User: The target is a bacterial MarR family EPS-associated transcriptional regulator: MDEHHLKLLRELTKEPGISQRELARRLGISLGKVNYLLKALINKGYVKIKRFKNSNNKLAYMYILTPRGISQKLELTYKFLKRKSEEYERLKREIEELKNDLET

The starting minibinder has 72 residues: SVDVMKLNDDELRFYLASESIKQFHRAQRLAKKDGDEEFSEEEIKEFVESFKKFSPKNADKVQKLADKYLKQ

The two are predicted to dock like this:
Amino acid sequence: MDEHHLKLLRELTKEPGISQRELARRLGISLGKVNYLLKALINKGYVKIKRFKNSNNKLAYMYILTPRGISQKLELTYKFLKRKSEEYERLKREIEELKNDLET
Amino acid sequence: SVDVMKLNDDELRFYLASESIKQFHRAQRLAKKDGDEEFSEEEIKEFVESFKKFSPKNADKVQKLADKYLKQ
């Protein structure tokens, strides 16, 4: 689902060094599903792994959005915002209708 | 600070393109901090063009913003 893809890309934008276990916790999905989604994004060229040594001289890594990944996140963000905005306006009209009914 | 629910479609597209340019800038700084040149000049040009296509009514503003954040 595009929603899980967007959530993953959003979390990686905020925190490139986040662990898969923490991603699973934040997205409310299994670790295995996070691993699957990450592999899919890497395979599509939206995310790449960058390895470095941290302050304790131990190997660490980051999930970096590629330019294609940033473009994909842009398109998904636009789609999601439009859908939610339309839902918000629909709900707003329904509430107004109920309020009008109370005045009669 | 920005209420995206009050933006018309052209304004929303420009806002999102602007945020994407800032994200690209952050990615460049992370690469530079590690001594890597992550993005070629051609890659930067391609992505600026994609942002301009996403926000066509404000393509000139997108270009100016990209020049500000992504200049050499």
């Amino acid at each position: 689902m595009d929603e899980h893809h967007l959530k993953l890309l959003r979390e990686l934008t905020k925190e490139p060094g986040i662990s898969q276990r923490e991603l699973a916790r934040r997205l409310g999905i299994s670790l295995g599903k996070v691993n699957y989604l990450l592999k899919a994004l890497i395979n599509k060229g939206y995310v790449k792994i960058k390895r470095f040594k941290n302050s304790n001289n131990k190997l660490a890594y980051m999930y970096i959005l590629t330019p294609r990944g940033i473009s994909q996140k842009l398109e998904l963000t636009y789609k999601f915002l439009k859908r939610k905005s339309e839902e918000y306006e629909r709900l707003k009209r329904e509430i107004e209708e109920l309020k009008n009914d109370l005045e009669t | 600070s920005v209420d995206v629910m009050k933006l018309n479609d052209d304004e929303l597209r420009f806002y999102l393109a602007s945020e994407s340019i800032k994200q690209f800038h952050r990615a460049q700084r992370l690469a530079k901090k590690d001594g890597d040149e992550e993005f070629s000049e051609e890659e930067i040009k391609e992505f600026v063009e994609s942002f301009k296509k996403f926000s066509p009514k404000n393509a000139d503003k997108v270009q100016k913003l990209a020049d500000k954040y992504l200049k050499q």

Where do they meet?

Expert: Mainly where two binder helices lie against the target's helical stretch from Pro67 to Tyr88. All structures and outcomes here are computed, not measured.

User: Is binder Asp9→Leu a downgrade from the start?

Expert: Yes, a predicted downgrade. In the first helix, aspartate hydrogen-bonds to target Tyr78. Leucine rests against target Tyr78 and Lys82, apparently a poor trade for that bond.

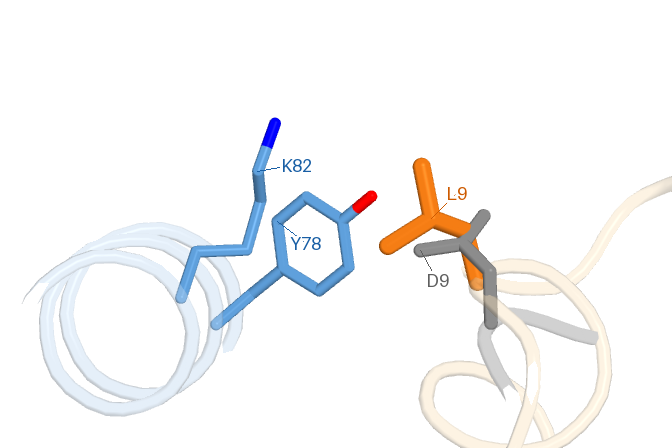
Asp9→Leu beside target Tyr78 and Lys82, with the old side chain gray, the new orange and target residues blue. Dashes in these pictures mark polar contacts in a single prediction; the discussion ignores those that don't recur across predictions.

User: Is Ala31→Leu likely to reinforce the interaction?

Expert: Yes, reinforcement is predicted, making this the current lead. The first-helix alanine only grazes target Lys50, whereas leucine reaches target Ile64, plausibly burying more hydrophobic surface. Binder Leu30 also meets that isoleucine, and binder Asp9 gains a salt bridge with target Lys82, although binder Leu16 leaves target Leu81.

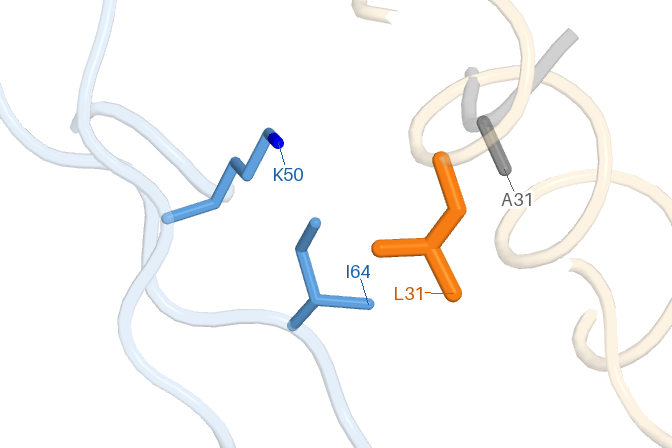
Ala31→Leu beside target Lys50 and Ile64.

User: Would Asp36→Leu make a poorer binder?

Expert: Yes, a poorer one is expected. This loop aspartate forms a salt bridge with target Lys50; leucine instead touches target Phe52. Among other shifts, binder Arg13 loses its hydrogen bond to target Tyr78, so the cost may extend beyond the missing charge.

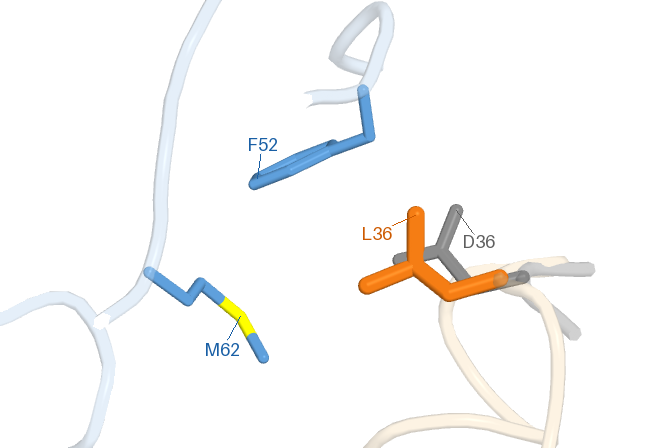
Asp36→Leu near target Phe52 and Met62, with the old binder overlaid on the new pose.

User: Does Phe24→Ala preserve, improve or reduce binding?

Expert: Predicted binding is preserved. The first-helix ring lies against target Pro67, while alanine merely brushes target Ile70, suggesting the ring is dispensable. As with any tie, the current lead stays.

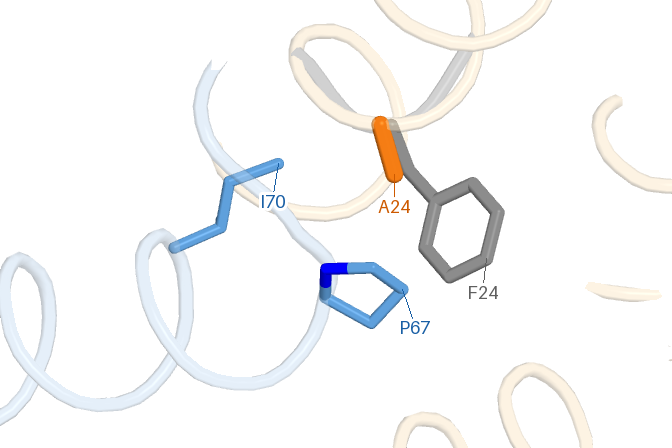
Phe24→Ala beside target Pro67 and Ile70.

User: Is the Ser20→Ala variant predicted to improve on the current lead?

Expert: No, it is roughly equal. Both small side chains hardly reach target Ile70 and Leu74 from the first helix, so the hydroxyl seems to contribute little.

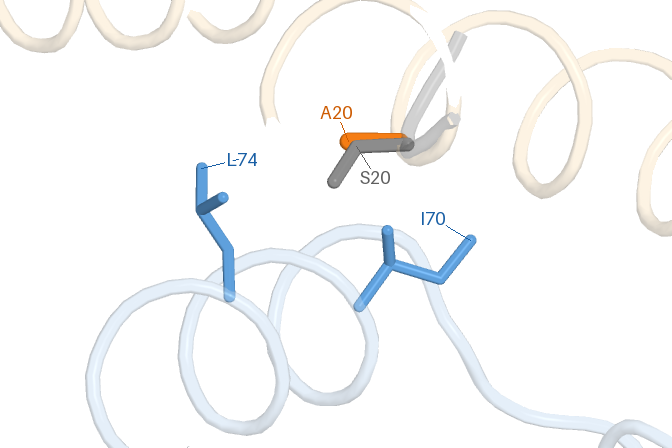
Ser20→Ala beside target Ile70 and Leu74.

User: Describe how the Arg13→Lys variant binds by comparison.

Expert: Its modelled binding matches the current lead's. Lysine loses this first-helix arginine's hydrogen bond to target Tyr78 but still lies against the ring, which may suffice.

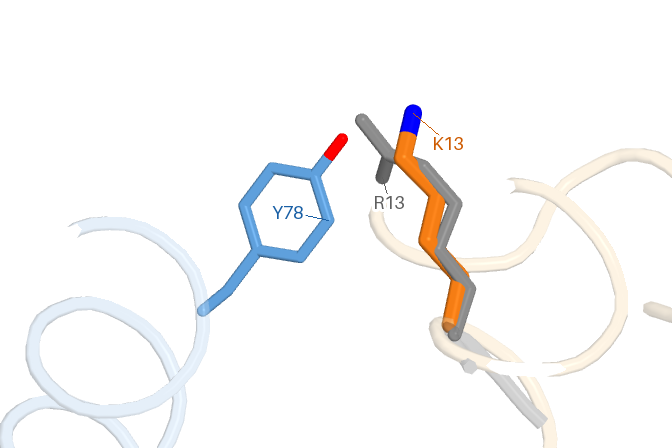
Arg13→Lys beside target Tyr78.

User: Should Asp9→Tyr count as a downgrade?

Expert: Yes, it is computed to be one. Tyrosine keeps contact with target Tyr78 but gives up the hydrogen bond and the salt bridge to target Lys82. Binder Arg13 also loses hold of target Tyr78. As with leucine, bulk seems no substitute for a carboxylate.

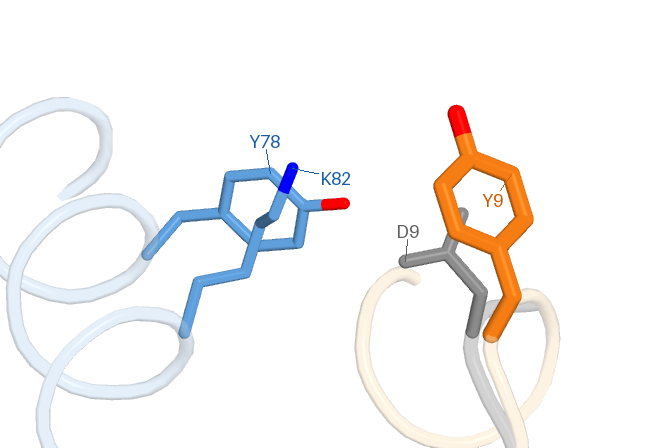
Asp9→Tyr beside target Tyr78 and Lys82.

User: Is Met5→Ile likely to strengthen the interaction?

Expert: No, it is expected to stay as is. Methionine, in the binder's opening loop, touches target Ser85 and Tyr88. The shorter, branched isoleucine keeps only the tyrosine contact, at no evident cost.

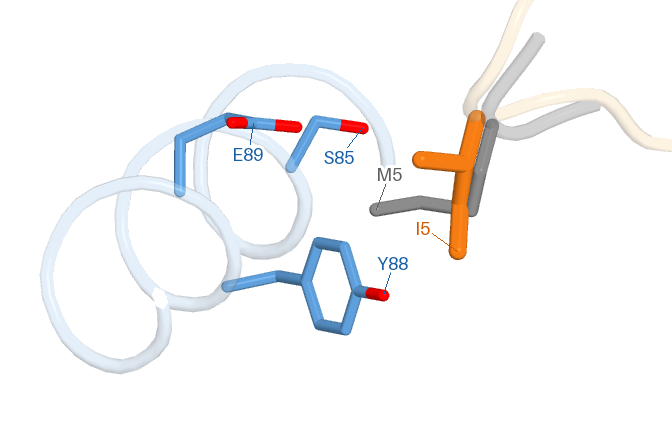
Met5→Ile near target Ser85, Tyr88 and Glu89.

User: Suppose Phe51→Leu were present. Would the binder be poorer?

Expert: No, it is predicted to be better, and becomes the current lead. The second-helix phenylalanine presses on target Leu74, which leucine only skims, while binder Ser50 gains a hydrogen bond to target Ser71. A smaller side chain may let the helix settle more favorably.

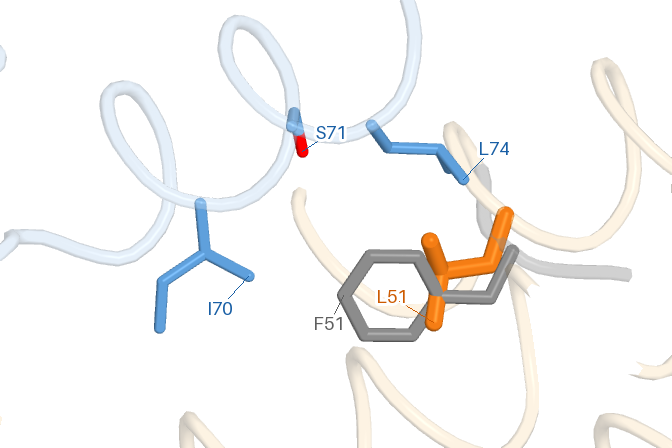
Phe51→Leu near target Ile70, Ser71 and Leu74.

User: Is binding preserved, improved or reduced after binder Ser50→Asn?

Expert: Preserved, by prediction. The longer asparagine loses the hydrogen bond to target Ser71 and scarcely contacts it. That bond alone therefore probably does not explain the preceding gain.

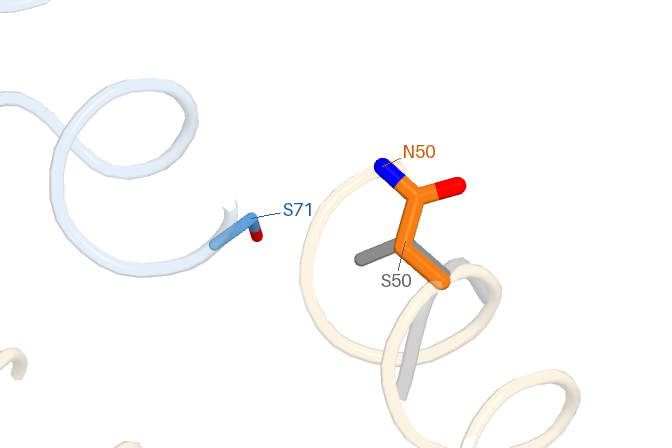
Ser50→Asn beside target Ser71.

User: With binder Leu51 in place, is Arg13→Lys a predicted improvement?

Expert: No, about level. Contact with target Tyr78 again survives without the hydrogen bond. Elsewhere, binder Leu31 takes over from binder Asp36 in packing against target Lys50.

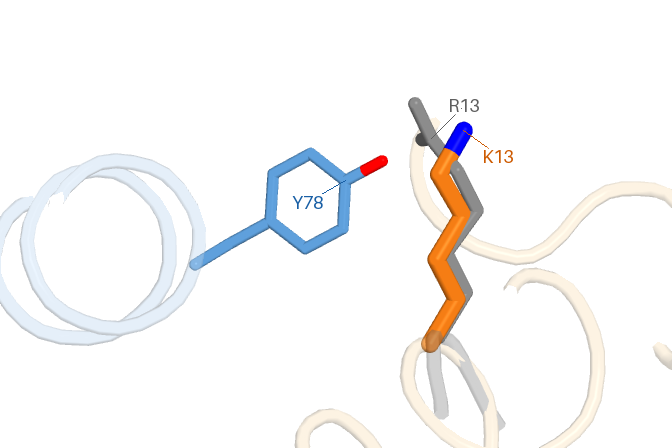
Arg13→Lys beside target Tyr78.

User: How does the Asp36→Gln variant bind relative to the current lead?

Expert: About as well, as modelled. Glutamine exchanges the salt bridge with target Lys50 for a hydrogen bond to the backbone of target Arg51. Binder Leu30 and Asp34 also lose their bonds to that lysine. Given leucine's earlier result, polarity may matter more here than charge.

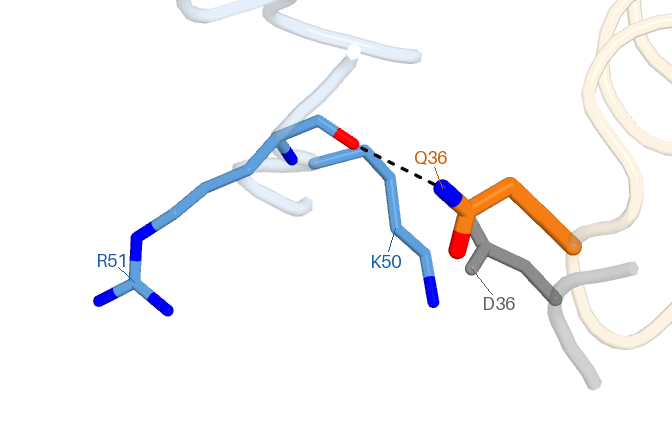
Asp36→Gln beside target Lys50 and Arg51.

User: Is Leu12→Ile a downgrade?

Expert: No, essentially a lateral move in the predictions. Either isomer meets target Tyr78 from the first helix, suggesting that branching matters little. Binder Val4 adds a contact with target Leu81, without clear benefit.

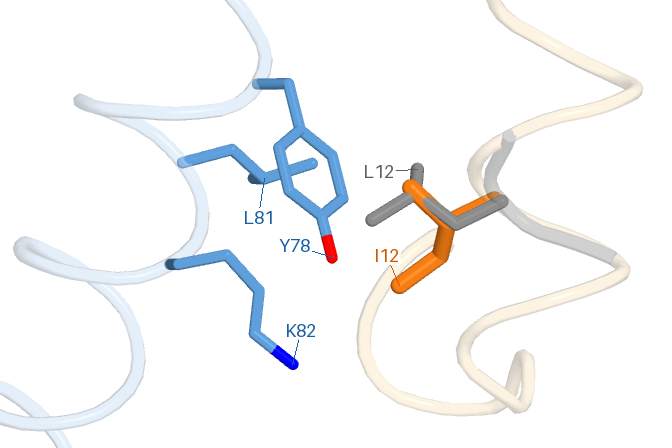
Leu12→Ile near target Tyr78, Leu81 and Lys82.

User: Would Arg13→Val reinforce the interaction?

Expert: No, computed binding is about unchanged. Valine touches target Tyr78 without arginine's hydrogen bond, so neither length nor charge seems essential. Binder Leu31 and Phe39 gain contacts with target Lys50 and Lys48 respectively, while binder Ser50 loses its bond to target Ser71.

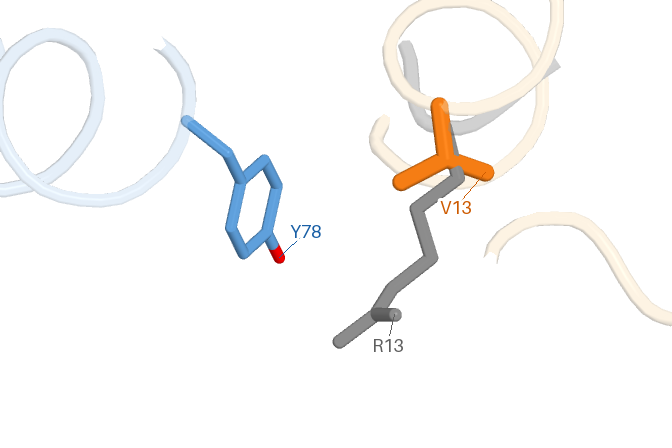
Arg13→Val beside target Tyr78.

User: Suppose the current lead carried Met5→Ile. Would it bind more poorly?

Expert: No, it is expected to be about as good. Methionine now touches only target Ser85, and isoleucine makes no lasting contact, suggesting this loop position is peripheral.

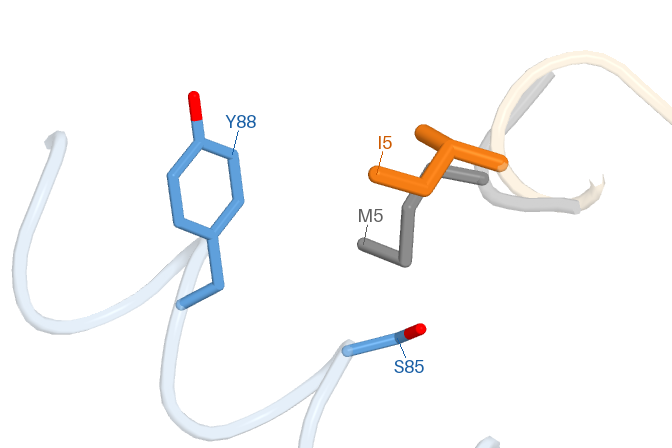
Met5→Ile near target Ser85 and Tyr88.

User: Does Leu51→Lys leave binding preserved, improved or reduced?

Expert: Modelled binding is preserved. Where leucine skims target Leu74, lysine lays its chain against it and hydrogen-bonds to target Ser71. Other changes may cancel out: binder Arg26 engages target Thr13 and Pro16, for example, while binder Asp34 loses its salt bridge with target Lys50.

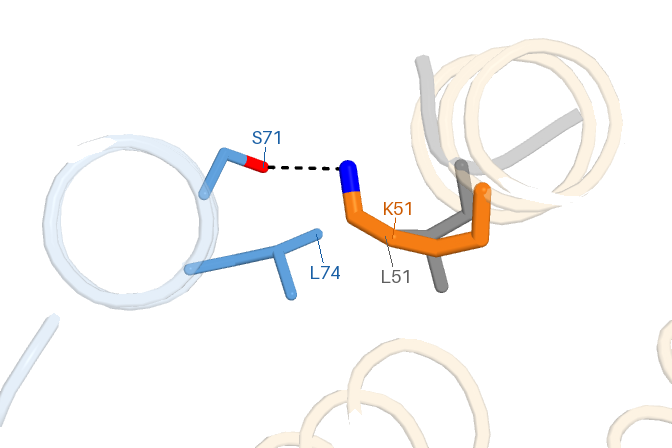
Leu51→Lys beside target Ser71 and Leu74.

User: Is Leu31→Phe predicted to be an improvement?

Expert: No, roughly equal. In the current lead, leucine only grazes target Lys48 and Lys50; phenylalanine lies against both and target Ile64, while binder Asp36 loses its packing against target Lys50. The contacts do not clearly explain why the broader coverage brings no gain.

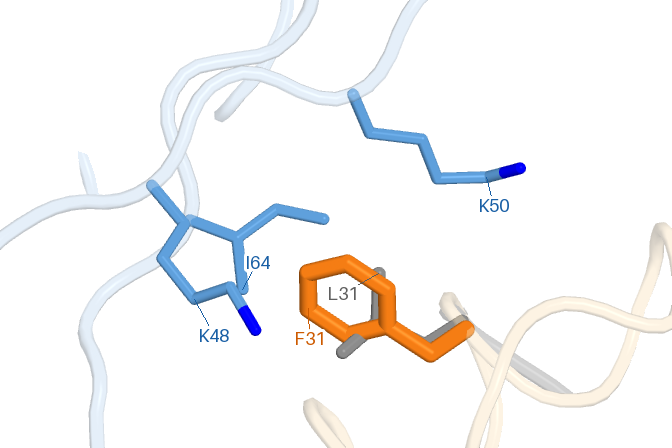
Leu31→Phe beside target Lys48, Lys50 and Ile64.

User: Describe how the Asp34→Leu variant compares.

Expert: It is predicted to bind much as the current lead does. This first-helix aspartate's salt bridge with target Lys50 gives way to glancing contacts with target Lys50, Phe52, Met62 and Ile64. Binder Leu30 loses its backbone hydrogen bond to that lysine but reaches target Pro16, perhaps compensating in part.

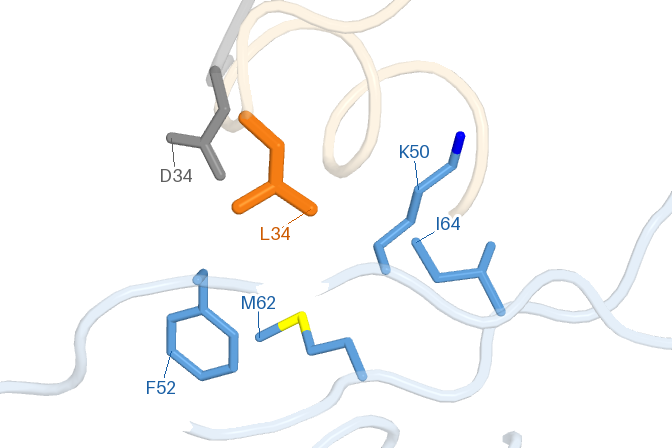
Asp34→Leu near target Lys50, Phe52, Met62 and Ile64.

User: Which variant ranks best overall?

Expert: Ala31→Leu + Phe51→Leu, predicted to bind far better than the start, with a confidently modelled interface: SVDVMKLNDDELRFYLASESIKQFHRAQRLLKKDGDEEFSEEEIKEFVESLKKFSPKNADKVQKLADKYLKQ

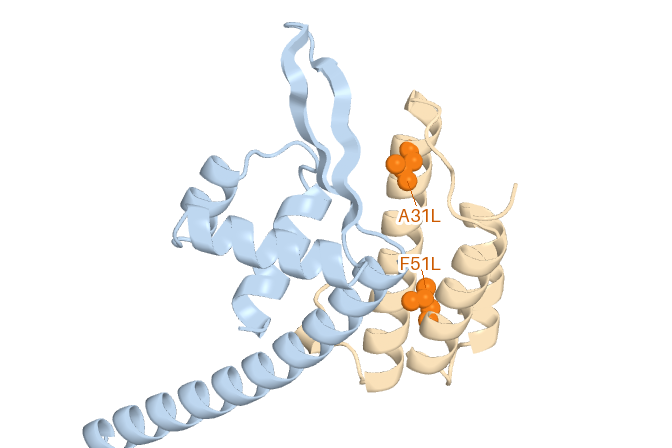
The final complex, with the target pale blue, the binder pale orange, and binder Leu31 and Leu51 as orange spheres.

User: What does this target want from a binder?

Expert: The predictions favor aspartate at binder position 9, pairing with target Tyr78 and Lys82. Binder Leu12, Arg13, Leu16 and Phe54 surround that tyrosine, binder Gln23 hydrogen-bonds to target Lys73, and binder Phe47 covers target Pro67 and Ile70, though no variant tests positions 16, 23, 47 or 54.

On the binder, they also favor a hydrophobic residue larger than alanine at 31, leucine or lysine over phenylalanine at 51, and a polar residue at 36. Positions 5, 12, 13, 20, 24, 34 and 50 tolerate the replacements tried individually. The choices to avoid, for their weaker predicted binding, are leucine or tyrosine at 9 and leucine at 36.